Designing an antibody Fv against ClpS

The site on the ATP-dependent Clp protease adapter protein ClpS posed a mixed chemical problem. Its helices offered aromatic rings interspersed with charges, while a short loop exposed backbone groups in need of hydrogen-bond partners. A binder had to cover the first and pair with the second without crowding either.

Target sequence: MGVMSIALPDVDREVQQRESPEHPAVWQTVVWNDPVNLMSYVVHVFRSYFGFSTDRATALMMDVHERGHAVVAEGPREQMELHAQAMHDYGLWATVRRIPR

Starting Fv: VH: DVQLQESGPSLVKPSQTLSLTCSVTGDSVTSGAWSWIRKFPGNRLEYMGYVAVDGDTEYNPSLKSRISITRDTSKNQYYLDLNSVTTEDTATYYCANIPLEYWGQGTLVTVSA VL: DIVLTQSPATLSVTPGNSVSLSCRASQSVIRLLHWYQQKSHESPRLLIKAASVLASGIPSRFSGSGSGTDFTLSINSVETEDFGMYFCQQGFGDTYTFGGGTKLEIK

All structures and binding effects here were inferred by computation rather than observed. Antibody residues are marked HC (heavy chain) or LC (light chain) and numbered sequentially along each chain; unmarked residues belong to the target.

At the start, HC CDR-H2 lay along the Gly51–Ser53 loop and CDR-H3 met Ser48 and Tyr49. The LC loops covered Tyr41, His44, Asp89 and Tyr90. Each mutant was built on the best design so far.

1. The first mutant changed LC alanine 50 to asparagine, in CDR-L2. Of the two designs, the starting one was predicted to be much the better binder. The alanine methyl had rested against Asp89 and Tyr90. The mutant could not be placed reliably on the target, which suggested little room for a larger, polar group.

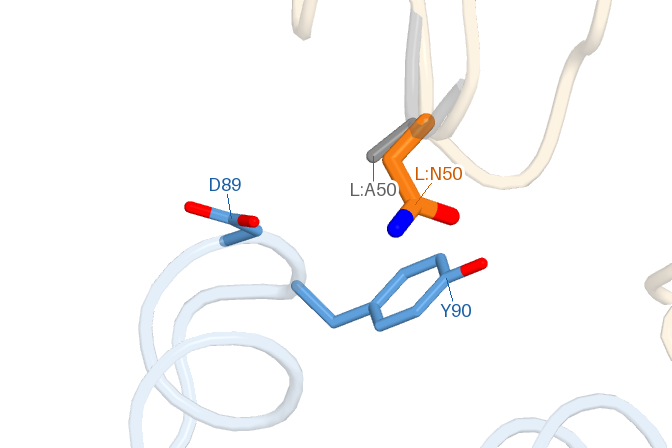
LC alanine 50 to asparagine, overlaid on the earlier pose near Asp89 and Tyr90, with the old side chain gray, the new one orange and target residues blue. Each close-up shows one of several predicted models, with close polar atoms joined by dashes; the text follows the consensus of the predictions, so the two can differ.

2. In CDR-L3, the predicted outcome of LC glycine 93 to arginine was a large loss. Glycine had grazed His44 and Arg47; arginine grazed only His44, and LC Tyr96 lost its contact with Ser48. The loop may have needed glycine's flexibility, or tolerated a positive charge poorly near Arg47.

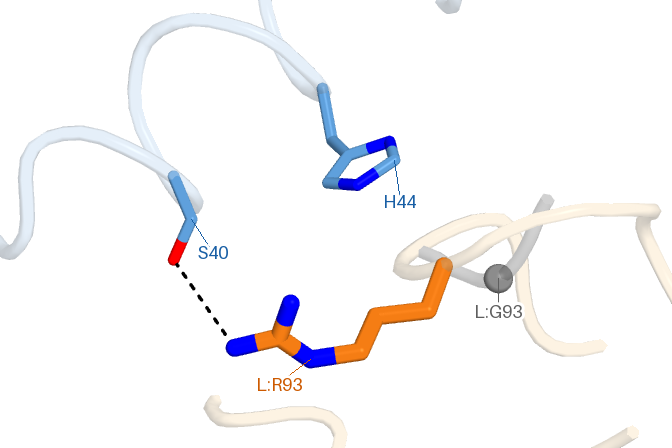
LC glycine 93 to arginine, with Ser40 and His44.

3. Combining HC aspartate 56 to asparagine, LC leucine 32 to phenylalanine and LC tyrosine 96 to leucine seemed to hurt predicted binding badly. HC Asp56 had touched Ser53, close to the like-charged Asp55. LC Leu32 had nestled among Tyr41, His44, Val45 and Tyr90, and LC Tyr96 had met Ser48. No dependable pose emerged, and the damage could not be assigned to one substitution.

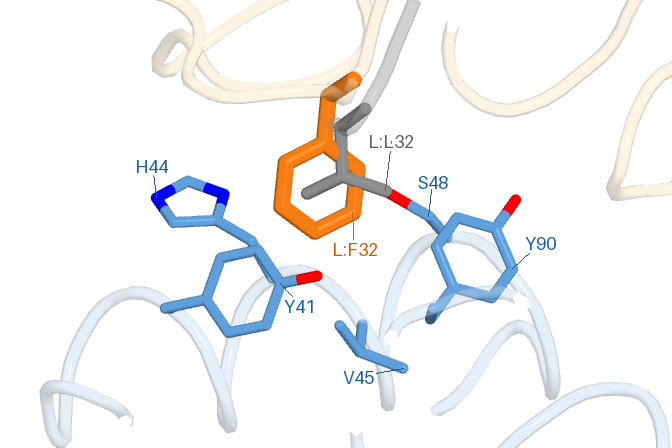
LC leucine 32 to phenylalanine, with Tyr41, His44, Val45, Ser48 and Tyr90.

4. Carrying HC proline 99 to arginine in CDR-H3, the modelled complex appeared more stable, and this mutant became the best design so far. Proline had simply leaned on Tyr49. Arginine kept that contact and added a hydrogen bond to the Tyr49 backbone, while HC Tyr50 gained one to Arg47. Supplying a donor, which proline lacks, probably helped.

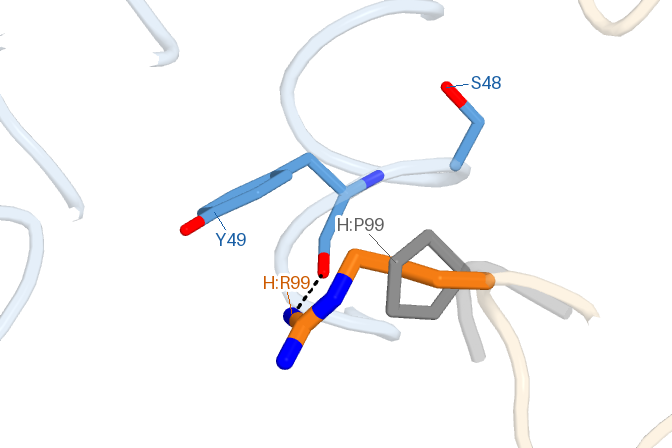
HC proline 99 to arginine, with Ser48 and Tyr49.

5. Next came LC tyrosine 96 to leucine alone. The best design so far was predicted to bind better than this mutant. The ring had reached Ser48, whereas leucine made no lasting contact, and LC Ala50 slipped away from Asp89. Leucine was probably too short to span the gap.

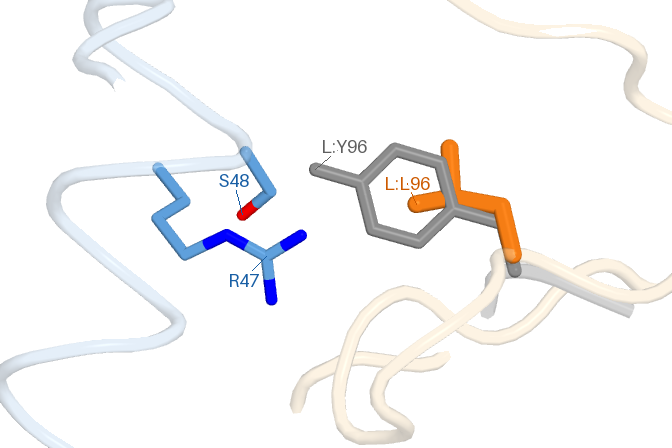
LC tyrosine 96 to leucine, with Arg47 and Ser48.

6. The computed outcome of LC histidine 34 to leucine, in CDR-L1, was essentially no change, and histidine stayed. It had touched Tyr90, while leucine had no consistent partner. That contact apparently contributed little.

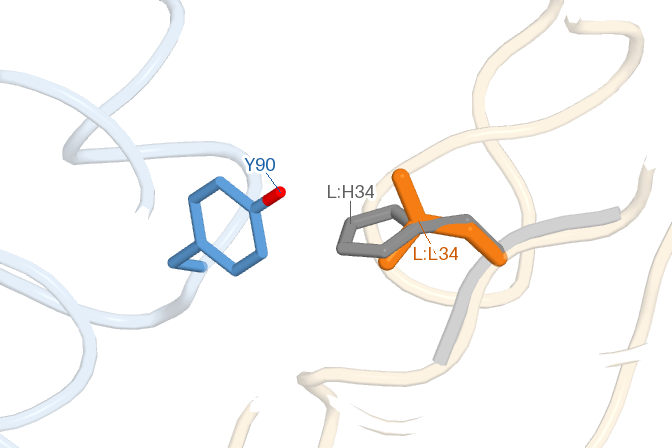
LC histidine 34 to leucine, with Tyr90.

7. Changing LC alanine 50 to glutamate seemed to hurt greatly in the prediction. Glutamate kept Tyr90 but lost Asp89. New hydrogen bonds formed elsewhere, from HC Arg99 to the Ser48 backbone and from the LC Gly91 backbone to His44. However, LC Arg31 lost its bond to the Asp89 backbone, LC Leu32 left Val45, and HC Ile98 left Gly51. Repulsion from Asp89 was plausible, but neutral asparagine had also fared badly, making size the simpler explanation.

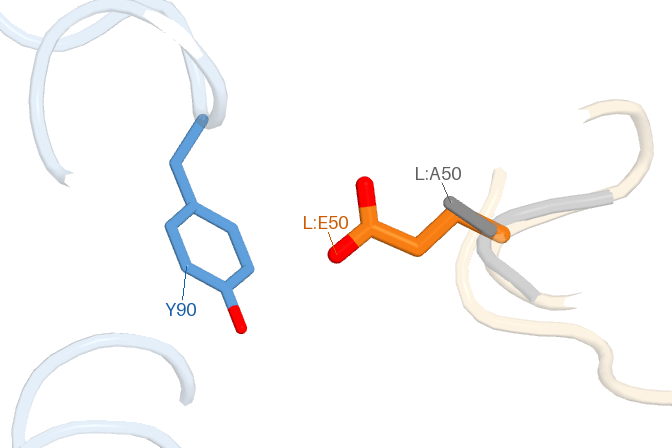
LC alanine 50 to glutamate beside Tyr90, with the old binder overlaid on the new pose.

8. With HC alanine 33 to threonine in CDR-H1, the modelled complex appeared far less stable. Alanine had sat against Gly51, and the mutant found no convincing pose. Glycine lets a partner approach its backbone closely, so a branched side chain may have forced the surfaces apart.

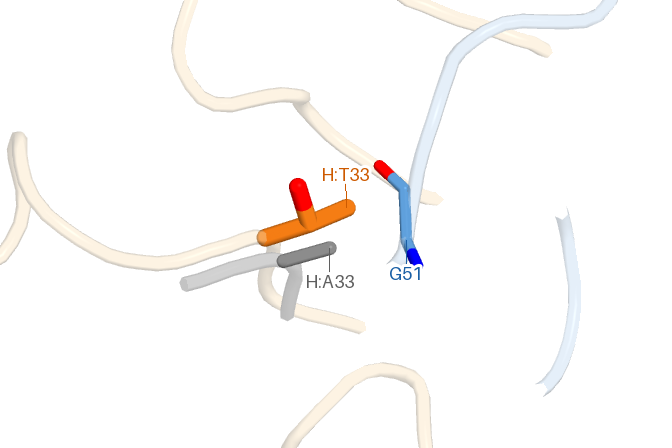
HC alanine 33 to threonine, overlaid on the earlier pose near Gly51.

9. This mutant changed HC aspartate 54 to glutamate, in CDR-H2. It was the better predicted binder of the pair and became the best design so far. Aspartate had hydrogen-bonded to Ser53. Glutamate bonded to the Ser53 backbone, lay against Phe52 and Arg56, and formed a salt bridge with that arginine. One extra methylene apparently brought the same charge within reach of a partner.

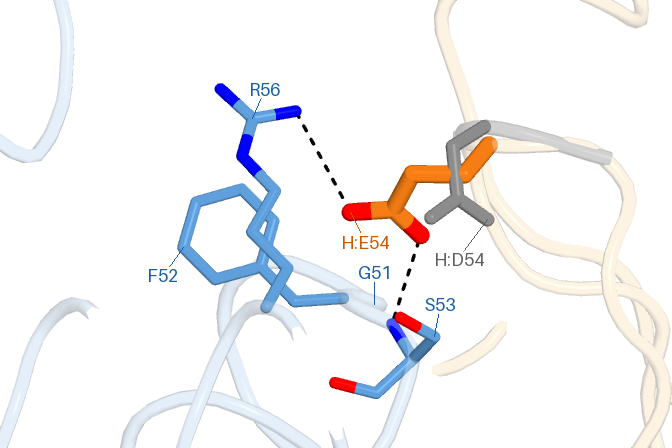
HC aspartate 54 to glutamate, with Gly51, Phe52, Ser53 and Arg56.

10. For LC arginine 31 to lysine, in CDR-L1, the predicted outcome was no real change, so arginine remained. Lysine preserved the contact with Tyr90 but dropped the hydrogen bond to the Asp89 backbone, which therefore seemed dispensable.

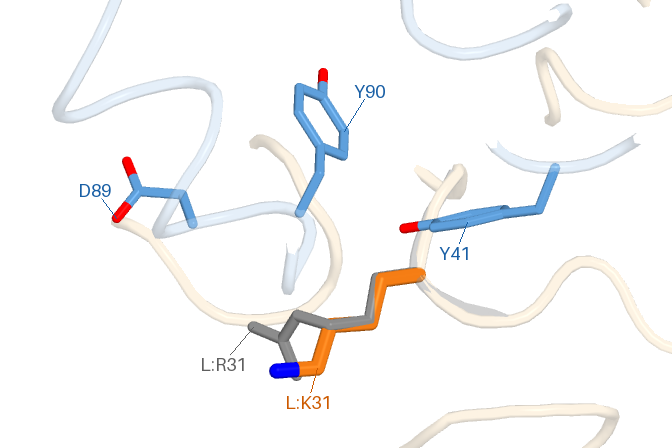
LC arginine 31 to lysine, with Tyr41, Asp89 and Tyr90.

11. Together, HC alanine 33 to glycine, LC phenylalanine 92 to glycine and LC tyrosine 96 to tryptophan seemed to help predicted binding, and all three were carried forward. HC Gly33 only skimmed Phe50 and Gly51. LC Gly92 surrendered phenylalanine's contacts with Ser40 and Tyr41 and its backbone bond to His44, which it now just brushed. LC Trp96 covered Arg47 as well as Ser48. Arg47 also gained a salt bridge from HC Glu58 and a hydrogen bond from the LC Asp94 backbone. Better engagement of Arg47 may have outweighed the losses, but no single substitution could be credited.

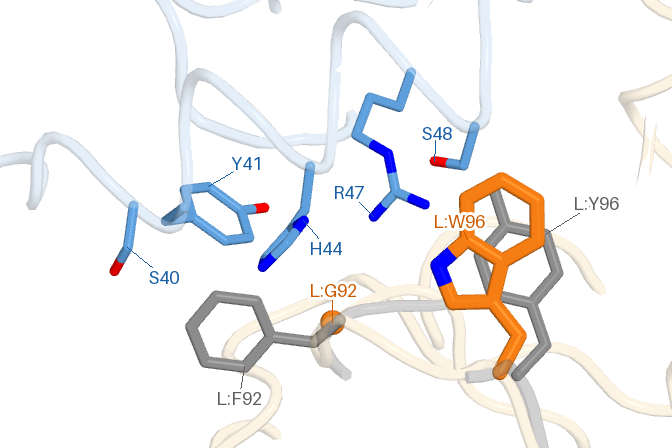
LC phenylalanine 92 to glycine and tyrosine 96 to tryptophan, with Ser40, Tyr41, His44, Arg47 and Ser48.

12. Carrying HC glycine 33 to lysine, LC alanine 50 to threonine and LC glycine 93 to methionine, the modelled complex appeared much less stable. The small residues had faced Phe50 and Gly51, Asp89 and Tyr90, and His44 and Arg47, respectively. No trustworthy pose remained. Each position had already resisted enlargement, so crowding was likely, though its source was unresolved.

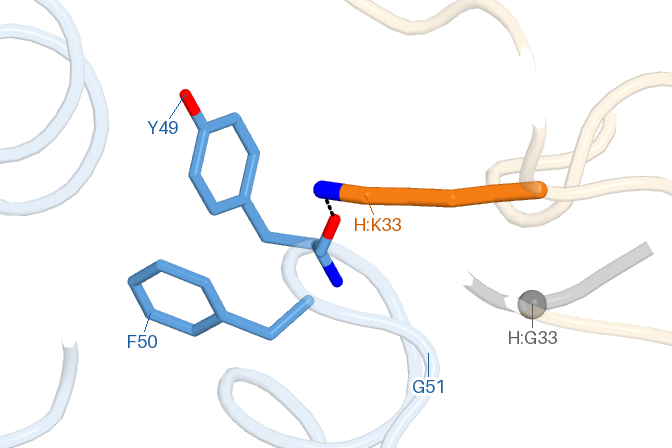
HC glycine 33 to lysine, with Tyr49, Phe50 and Gly51.

13. Between the best design so far and a mutant with HC valine 53 to methionine, neither was predicted to bind better, and valine stayed. Methionine lost the packing against Gly51 but kept Phe52 and the backbone-to-backbone hydrogen bond with Gly51, which needs no particular side chain. HC Glu58 also settled against Thr54.

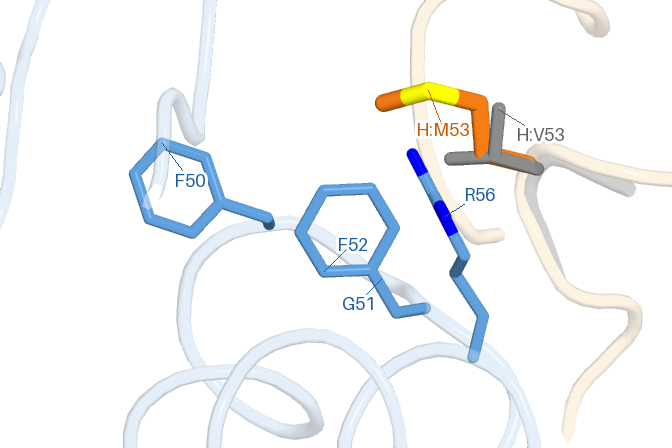
HC valine 53 to methionine, with Phe50, Gly51, Phe52 and Arg56.

14. The predicted outcome of HC alanine 52 to aspartate was a large loss. Alanine had fitted against Phe52 and Ser53. Aspartate left Phe52 and bonded to the Ser53 backbone, while HC Glu54 lost its bonds to both the backbone and side chain of that serine. HC Val53 also lost its packing against Gly51, although the LC Gly92 backbone gained a bond to His44. The new carboxylate probably competed with its acidic neighbor.

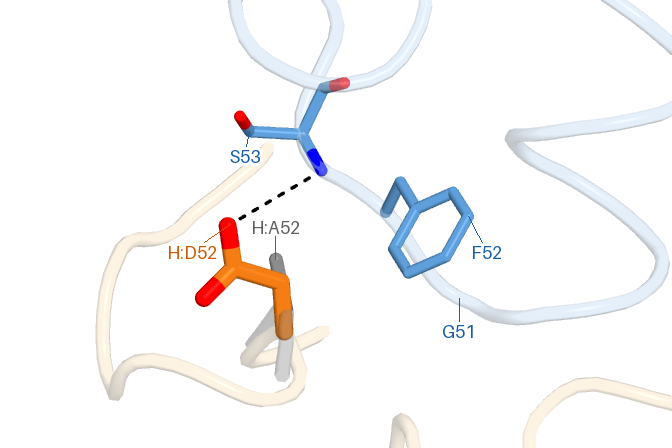
HC alanine 52 to aspartate, with Gly51, Phe52 and Ser53.

15. Combining LC leucine 32 to methionine, LC histidine 34 to leucine and LC tryptophan 96 to isoleucine seemed to hurt computed binding. LC Met32 kept Tyr41, Val45 and Tyr90 but lost His44, and LC Leu34 scarcely reached Tyr90. LC Ile96 lost Arg47 and only grazed Ser48, while HC Asp56 came close to the like-charged Asp55. Since LC Leu34 had been neutral alone and LC Leu96 unfavorable, the missing ring was a reasonable but unproven suspect.

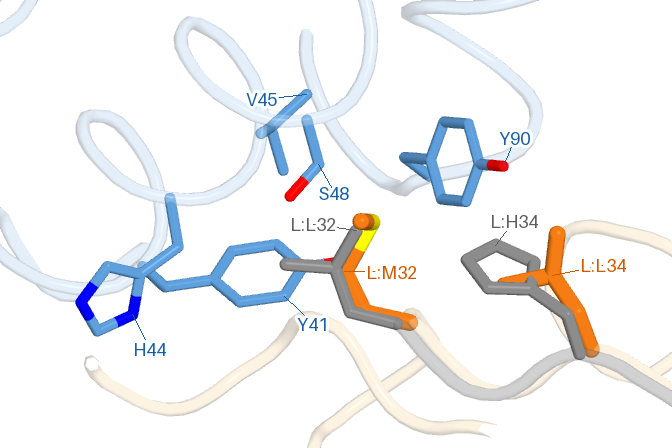
LC leucine 32 to methionine and histidine 34 to leucine, with Tyr41, His44, Val45, Ser48 and Tyr90.

16. With HC valine 53 to tyrosine, the modelled complex appeared about as stable as before, and valine was retained. Like methionine, tyrosine kept the Gly51 backbone bond and the Phe52 contact while giving up packing against Gly51. This position evidently had room to spare.

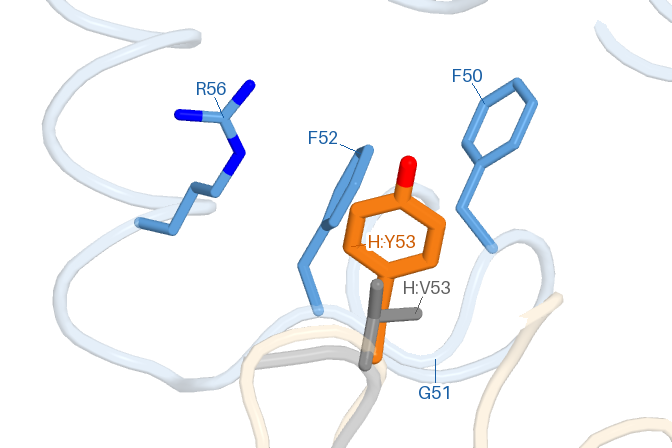
HC valine 53 to tyrosine, with Phe50, Gly51, Phe52 and Arg56.

17. This mutant combined HC glutamate 54 to glutamine, HC isoleucine 98 to valine and LC glycine 93 to leucine. The best design so far was the better predicted binder. HC Gln54 still touched Arg56 but lost the salt bridge and the Ser53 bonds. HC Val98 kept Gly51 but lost Ser48. LC Leu93 lay against His44 and bonded through its backbone to His44 and Arg47, while LC Asp94 lost its bonds to both and LC Ala50 left Asp89. The missing charge may have mattered, but its effect was not isolated.

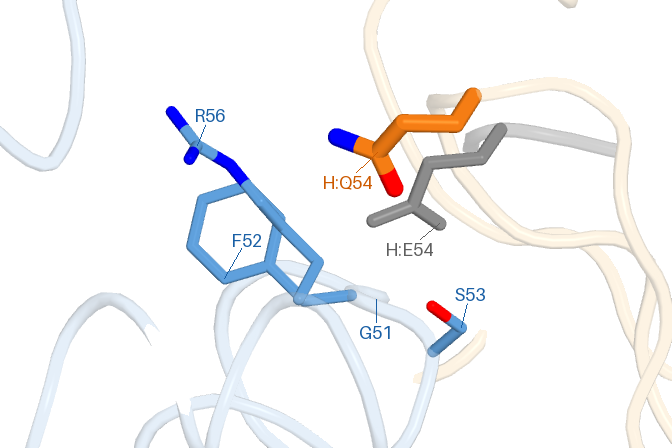
HC glutamate 54 to glutamine, with Gly51, Phe52, Ser53 and Arg56.

The best design overall was mutant 11, predicted to bind far better than the start, with a confidently modelled interface. It carried HC Gly33, Glu54 and Arg99, and LC Gly92 and Trp96.

Final Fv: VH: DVQLQESGPSLVKPSQTLSLTCSVTGDSVTSGGWSWIRKFPGNRLEYMGYVAVEGDTEYNPSLKSRISITRDTSKNQYYLDLNSVTTEDTATYYCANIRLEYWGQGTLVTVSA VL: DIVLTQSPATLSVTPGNSVSLSCRASQSVIRLLHWYQQKSHESPRLLIKAASVLASGIPSRFSGSGSGTDFTLSINSVETEDFGMYFCQQGGGDTWTFGGGTKLEIK

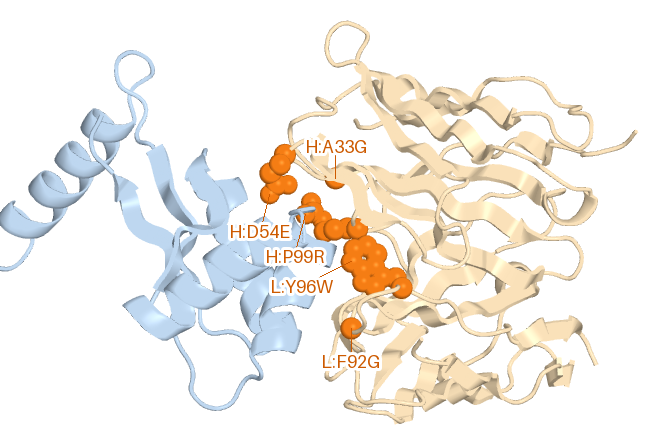
The whole final complex, with the target pale blue, the binder pale orange and side chains that differ from the start as orange spheres.

The predictions favored an Fv that paired with the target's exposed backbone and its arginines. CDR-H2 carried much of this: HC Tyr50 and Glu58 engaged Arg47, the HC Val53 backbone paired with Gly51, and a long acid at HC 54 reached Ser53 and Arg56. HC 99 suited a long donor for the Tyr49 backbone. On the light chain, the favored design had a large aromatic at LC 96 over Arg47 and Ser48, with LC Leu32 among the helical rings and LC Asp94 bonded to His44.

The predictions also favored keeping HC 33, HC 52, LC 50 and LC 93 as small as alanine or glycine. They disfavored added bulk or charge there, and an aliphatic replacement for the ring at LC 96. HC 53, LC 31 and LC 34 tolerated the substitutions tried but gained nothing from them.